Side-chain preferences of a minibinder at a helical surface of a protein-serine/threonine kinase

A binder at this site must cover exposed hydrophobic side chains while accommodating the charged and polar groups among them. The surface is mostly helical and belongs to a protein-serine/threonine kinase from bony vertebrates (Euteleostomi), possibly represented here by one domain. All structures and binding effects below are computed rather than measured, and may be mistaken.

Target sequence: MFLRQELPIRLANILKEISLLPDNLLRMPSVQLVQSWYIQSLQELLDFKDKGAKDAKAVYDFTDTVIQIRNCHNDVIPTMAQGVIEYKESFGVDRVTSQNVQYFLDRFYMSHISIRMLLNQHPLLFCGKGSTSHRKHIGASAAAH

Starting minibinder, 76 residues: NEKEKAKAKAQEIFDKYDEAIKNAKTEEKKEALSAHKAKMQSHAEFDFEEFEDEEDLQLVIQDLQASFIVPVLLLN

The binder meets the target mainly through its second and third helices. Each design is made from, and compared with, the current lead, meaning the best design so far and initially the starting sequence.

1. H43L replaces a histidine in binder helix 2 that rests against target Tyr109 and Met110. Engineered into the current lead, the mutation is predicted to loosen binding greatly. No reliable bound arrangement emerges, so contacts cannot explain why leucine is disfavored in this background. The mutation is dropped.

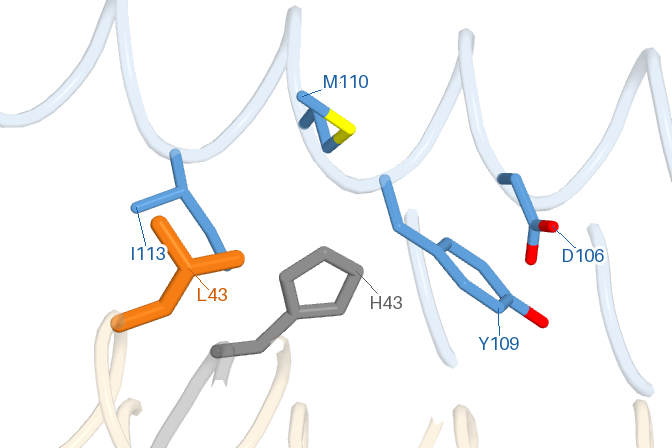
H43L beside target Asp106, Tyr109, Met110 and Ile113, with the old side chain gray, the new one orange and target residues blue. The close-ups each come from a single predicted structure, whose polar contacts are dashed; the discussion ignores those that don't recur across predictions.

2. L64R puts a charge in binder helix 3, where leucine only grazes target Tyr109. The predicted interface is likely far worse than that of the current lead. The binder's placement becomes uncertain. Leu64, which is kept, may support the binder's own fold in a way arginine cannot.

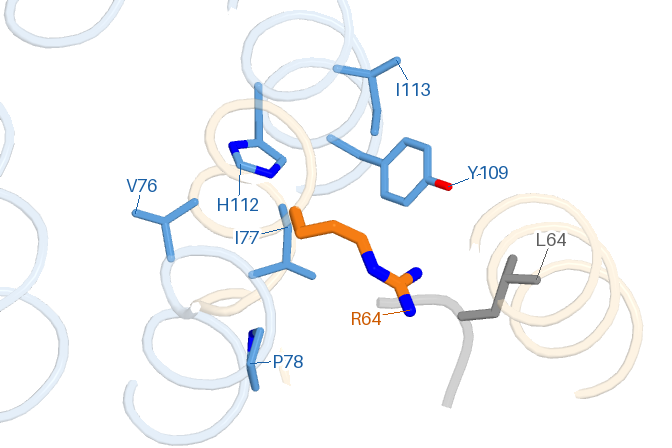
L64R overlaid on the earlier pose, near target Ile77, Tyr109 and His112.

3. F51L shrinks a binder loop residue lying against target Ile113, Arg116 and Met117. Versus the current lead, this design is predicted to bind much worse. The complex cannot be modelled with confidence, but leucine may cover this patch less fully than the broad ring. Phenylalanine stays.

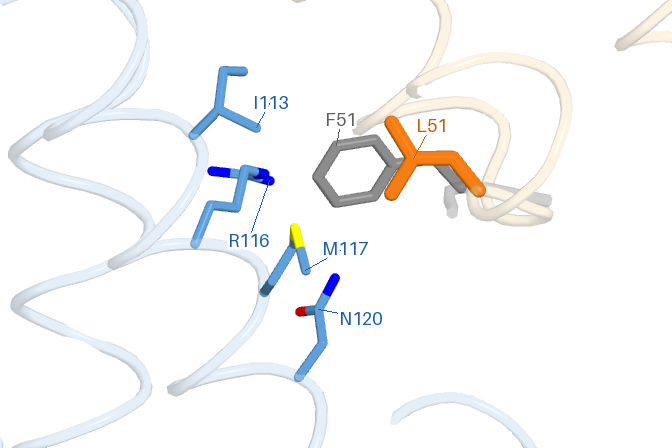
F51L overlaid on the earlier pose, near target Ile113, Arg116, Met117 and Asn120.

4. D47Q replaces an aspartate in binder helix 2 that hydrogen-bonds to target Tyr109. The mutation is predicted to tighten binding greatly. Glutamine gives up that bond and contacts target Ile113 and Met117, while binder His43 gains Ile113 and binder Phe51 loses it. A longer, neutral side chain probably suits this hydrophobic patch better than a carboxylate, which is costly to bury. This design becomes the current lead.

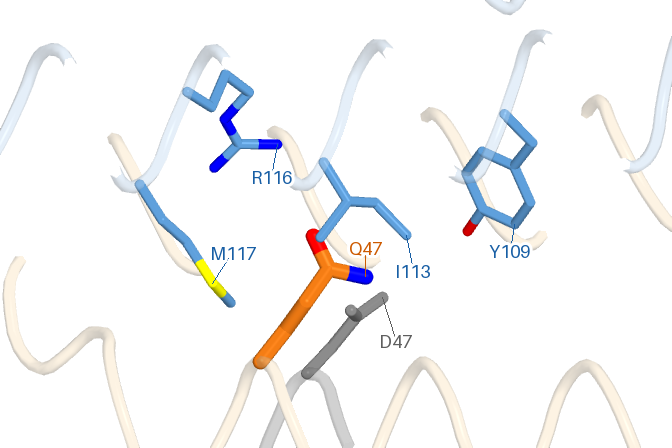
D47Q with target Tyr109, Ile113, Arg116 and Met117.

5. K39L, H43R and Q47F alter binder helix 2. The lysine forms a salt bridge with target Asp106, the histidine touches target Tyr109, Met110 and Ile113, and the glutamine meets target Ile113 and Met117. The modelled interface is likely worse than the current lead's. The binder shifts: leucine scarcely reaches Asp106, arginine bonds to that residue's backbone while keeping Met110, and phenylalanine adds Met110. The lost salt bridge may contribute, although no mutation is isolated. None is kept.

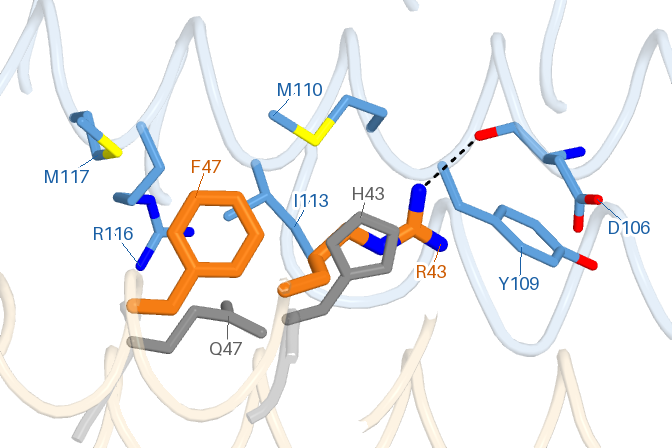
Q47F and H43R with target Asp106, Tyr109, Met110, Ile113 and Met117.

6. A66V enlarges an alanine in binder helix 3 that sits against target Ile77 and Pro78. Compared with the current lead, it is expected to bind far worse. No dependable pose is found. The helices may approach too closely here for a branched side chain, and alanine is retained.

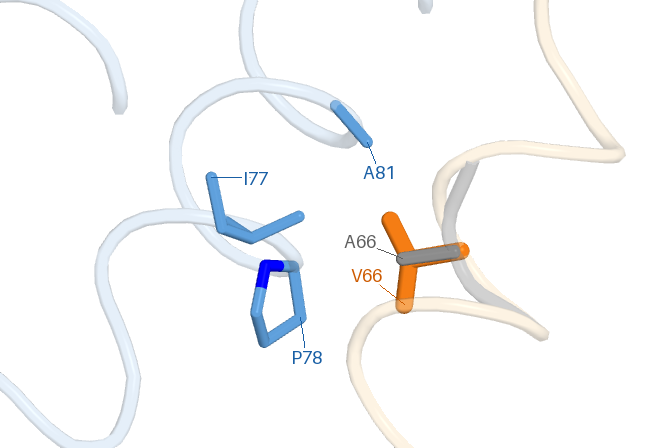
A66V overlaid on the earlier pose, near target Ile77, Pro78 and Ala81.

7. Q47F and E50Q change two residues of binder helix 2 that touch target Met117, the first also meeting Ile113. Together they are predicted to loosen binding sharply. Both positions keep their contacts and phenylalanine adds target Met110, but binder Met40 and His43 lose target Tyr109, and His43 also loses Ile113. The ring may gain contact at its neighbors' expense, though E50Q could share responsibility. Both are dropped.

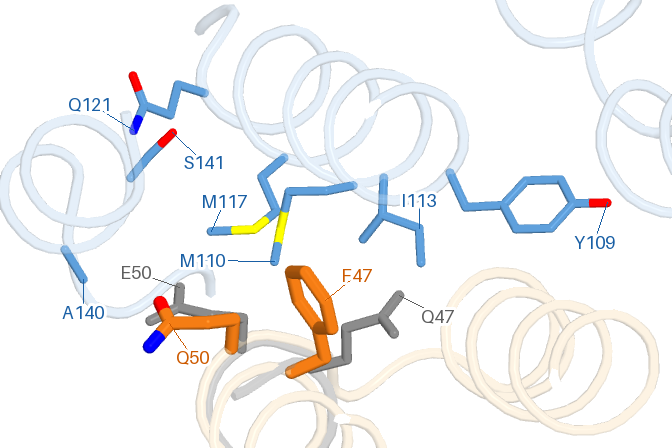
Q47F and E50Q with target Tyr109, Met110, Ile113 and Met117.

8. D56R and V60L lie in binder helix 3, where both original residues brush target Arg116 and the aspartate also brushes Asn120. The computed interface is likely much poorer than the current lead's. The binding geometry is unresolved. Repulsion between the new arginine and target Arg116 is plausible, as is crowding by leucine. Neither is kept.

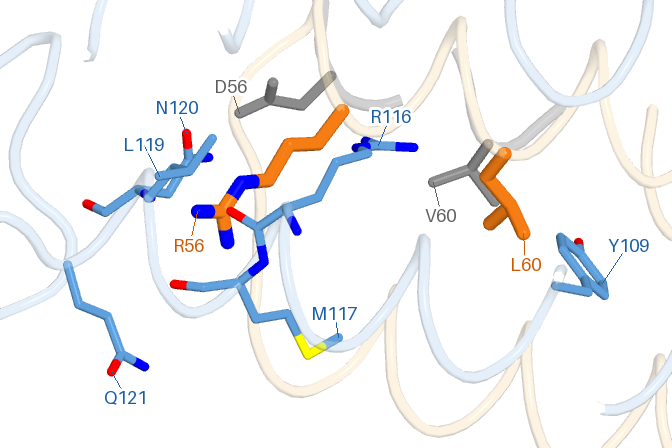
D56R and V60L overlaid on the earlier pose, near target Tyr109, Arg116 and Asn120.

9. F46V shrinks a residue of binder helix 2 touching target Met117, and L74N replaces a helix 3 leucine nestled among target Val84, Ser98, Val101 and Gln102. Versus the current lead, the pair is predicted to bind far worse. Valine still reaches Met117, although binder Gln47 no longer does, and asparagine trades the leucine's packing for a hydrogen bond to Gln102. Lost hydrophobic cover is a likely cause, to which either mutation may contribute. Both are discarded.

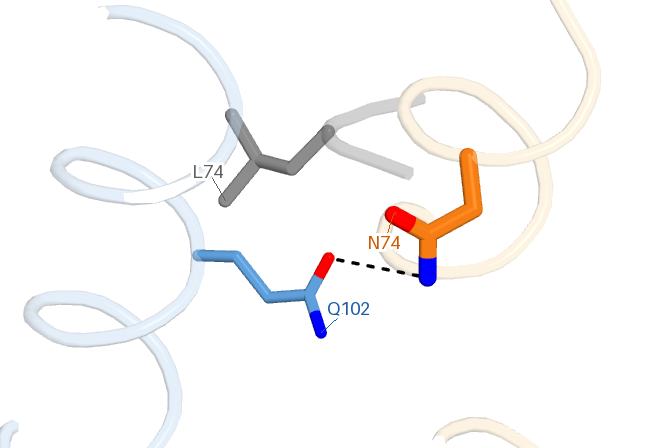
L74N beside target Gln102, with the earlier binder overlaid on the new pose.

10. H43Y, E49D and E50Q modify binder helix 2. His43 touches target Tyr109, Met110 and Ile113, binder Glu49 has no stable target partner, and binder Glu50 meets target Met117. Introduced into the current lead, the mutations are predicted to loosen binding. These positions keep the same partners, and binder Gln47 loses Met117, so the contacts explain little. The lead is unchanged.

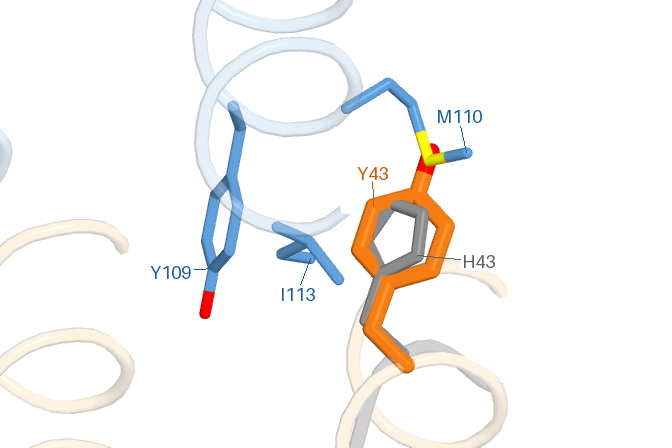
H43Y with target Tyr109, Met110 and Ile113.

11. E50N changes the glutamate of binder helix 2 beside target Met117, while L59N replaces a helix 3 leucine lying against target Asn74 and Arg116. The predicted interface is likely far worse than the current lead's. No trustworthy arrangement results. Losing the leucine's nonpolar surface may be responsible, but it is not tested alone. The pair is set aside.

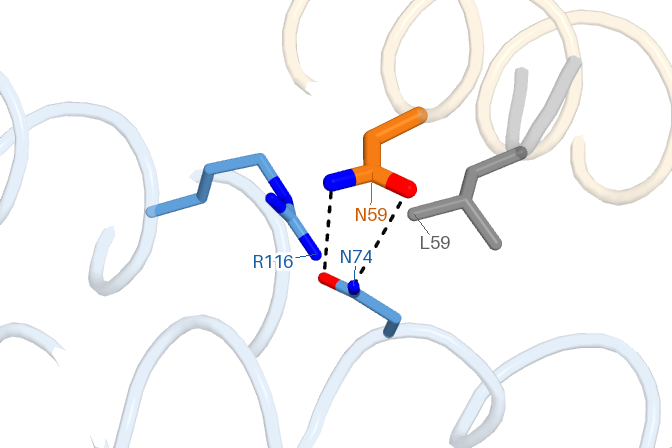
L59N with target Asn74 and Arg116.

12. M40V shortens a methionine in binder helix 2 that reaches target Tyr109. Relative to the current lead, it is expected to bind much worse. Valine makes no persistent target contact, and a new hydrogen bond from binder Gln47 to target Arg116 apparently does not compensate. Reaching the tyrosine probably takes a long, flexible side chain. Methionine stays.

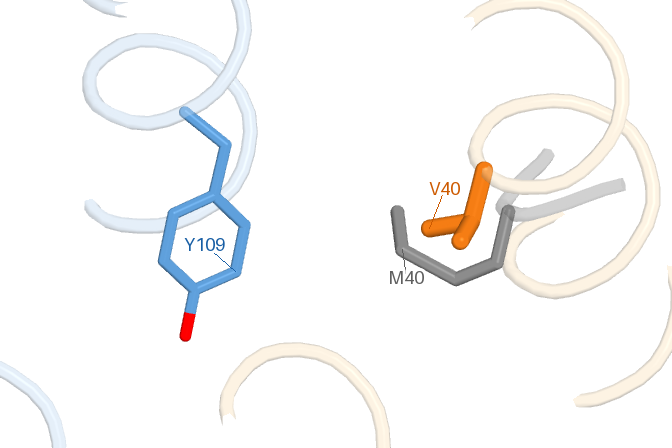
M40V with target Tyr109.

13. F46W enlarges the ring in binder helix 2 that touches target Met117, and S67M lengthens a helix 3 serine that only skims target Ile77 and Tyr109. Together they are predicted to tighten binding greatly. Tryptophan spans target Met110, Ile113 and Met117, methionine settles against target Ile77, Leu105 and Tyr109, and binder Gln47 gains a hydrogen bond to Tyr109. Greater hydrophobic burial is the likely benefit, though this design cannot apportion it. Both enter the current lead.

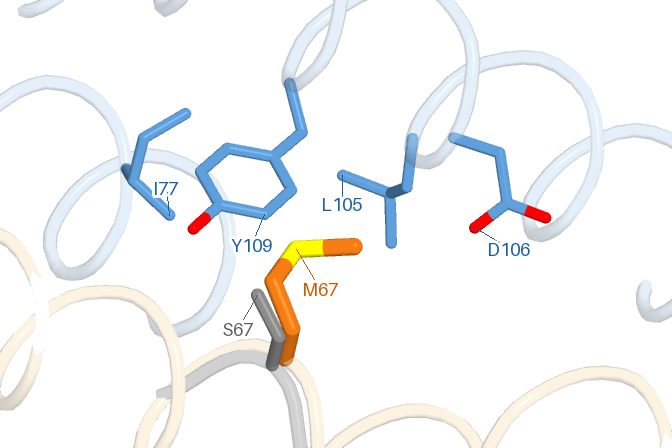
S67M with target Ile77, Leu105, Asp106 and Tyr109.

14. M40I replaces the binder methionine against target Tyr109, and E55I changes a helix 3 glutamate with no lasting target contact. The modelled interface is likely worse than the current lead's. Neither isoleucine engages the target steadily. As with M40V, a shorter, branched residue appears unable to reach Tyr109, although E55I may also matter. Neither is retained.

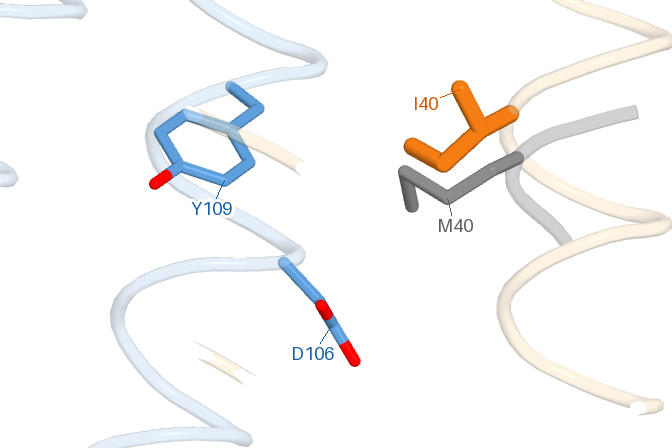
M40I with target Asp106 and Tyr109.

15. H36Q, H43L and E50N alter binder helix 2. His36 hydrogen-bonds to target Gln102 and Asp106, binder His43 contacts target Tyr109, Met110 and Ile113, and binder Glu50 touches target Met117 and bonds to Asn120. Versus the current lead, this design is predicted to bind better. Glutamine keeps the Asp106 bond and rests against Gln102, leucine keeps the histidine's partners, and asparagine keeps Met117, while binder Asp56 takes up a bond to Asn120. H43L and E50N appeared in poorer designs earlier, so their effects may depend on surrounding mutations or be offset by H36Q. All three are carried forward.

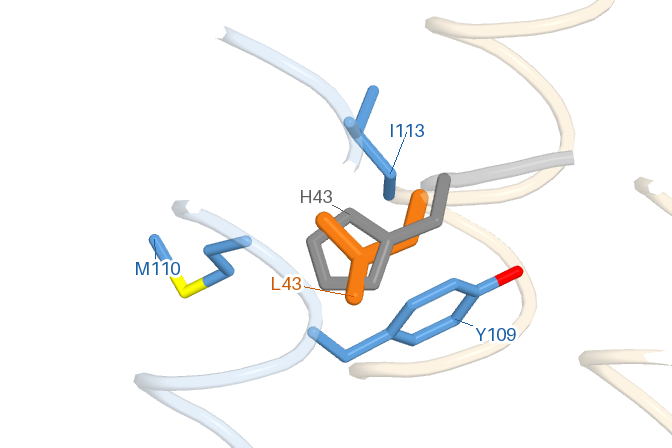
H43L with target Tyr109, Met110 and Ile113.

16. W46F restores the binder's original phenylalanine where tryptophan now touches target Ile113, Ser114 and Met117. Engineered into the current lead, it is predicted to leave binding about the same. The smaller ring keeps Ile113 and Met117. Tryptophan's extra bulk seems dispensable here, indirectly suggesting that S67M mattered more in design 13. The lead keeps tryptophan.

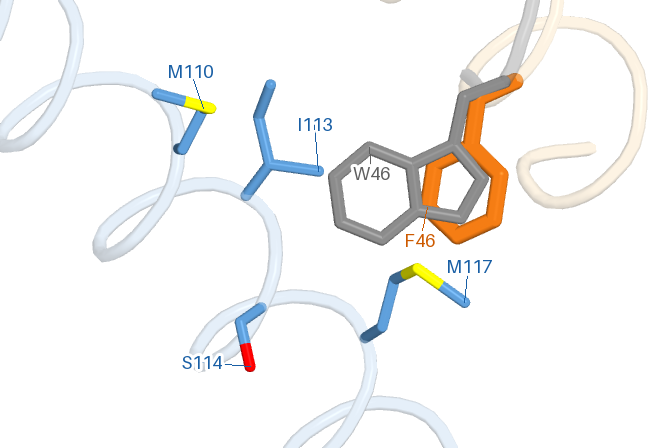
W46F with target Met110, Ile113, Ser114 and Met117.

Design 15 is the best overall, carrying H36Q, H43L, F46W, D47Q, E50N and S67M. Its interface is modelled with confidence, and it is predicted to bind far better than the start.

Final sequence: NEKEKAKAKAQEIFDKYDEAIKNAKTEEKKEALSAQKAKMQSLAEWQFENFEDEEDLQLVIQDLQAMFIVPVLLLN

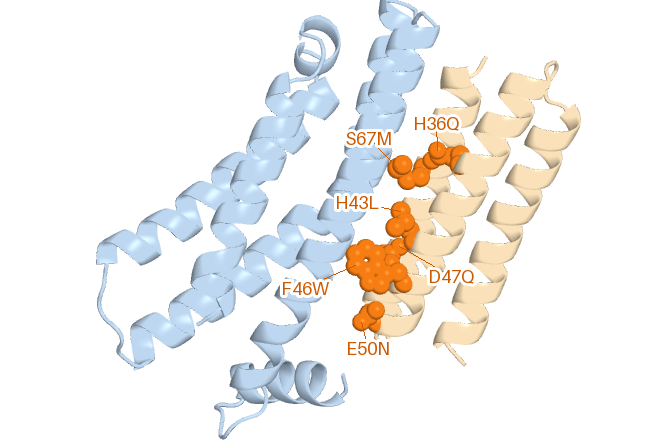
The final complex, with the target pale blue, the binder pale orange and side chains that differ from the start as orange spheres.

The predictions favor broad, uncharged cover of the target's hydrophobic surface from Ile77 and Leu105 through Tyr109 to Ile113 and Met117. On the binder, this means long methionines at 40 and probably 67, glutamine rather than aspartate at 47, phenylalanine at 51, and either phenylalanine or tryptophan at 46. They also favor a small alanine at 66 and leucine at 64 and, less certainly, at 59 and 74. Leucine at 43 is accepted only in the later combination.

The favored model surrounds this core with polar pairs: binder Glu28 with target Arg95, binder Gln36 and Lys39 with target Asp106, binder Asp56 with target Arg116 and Asn120, and binder Gln62 with target Asn74 and Asp75. The predictions argue against valine at binder positions 40 and 66, leucine at 51 and arginine at 64. With evidence only from combined mutations, they also discourage removing the charge at 39, reversing it at 56, placing phenylalanine at 47, or making 59 or 74 polar.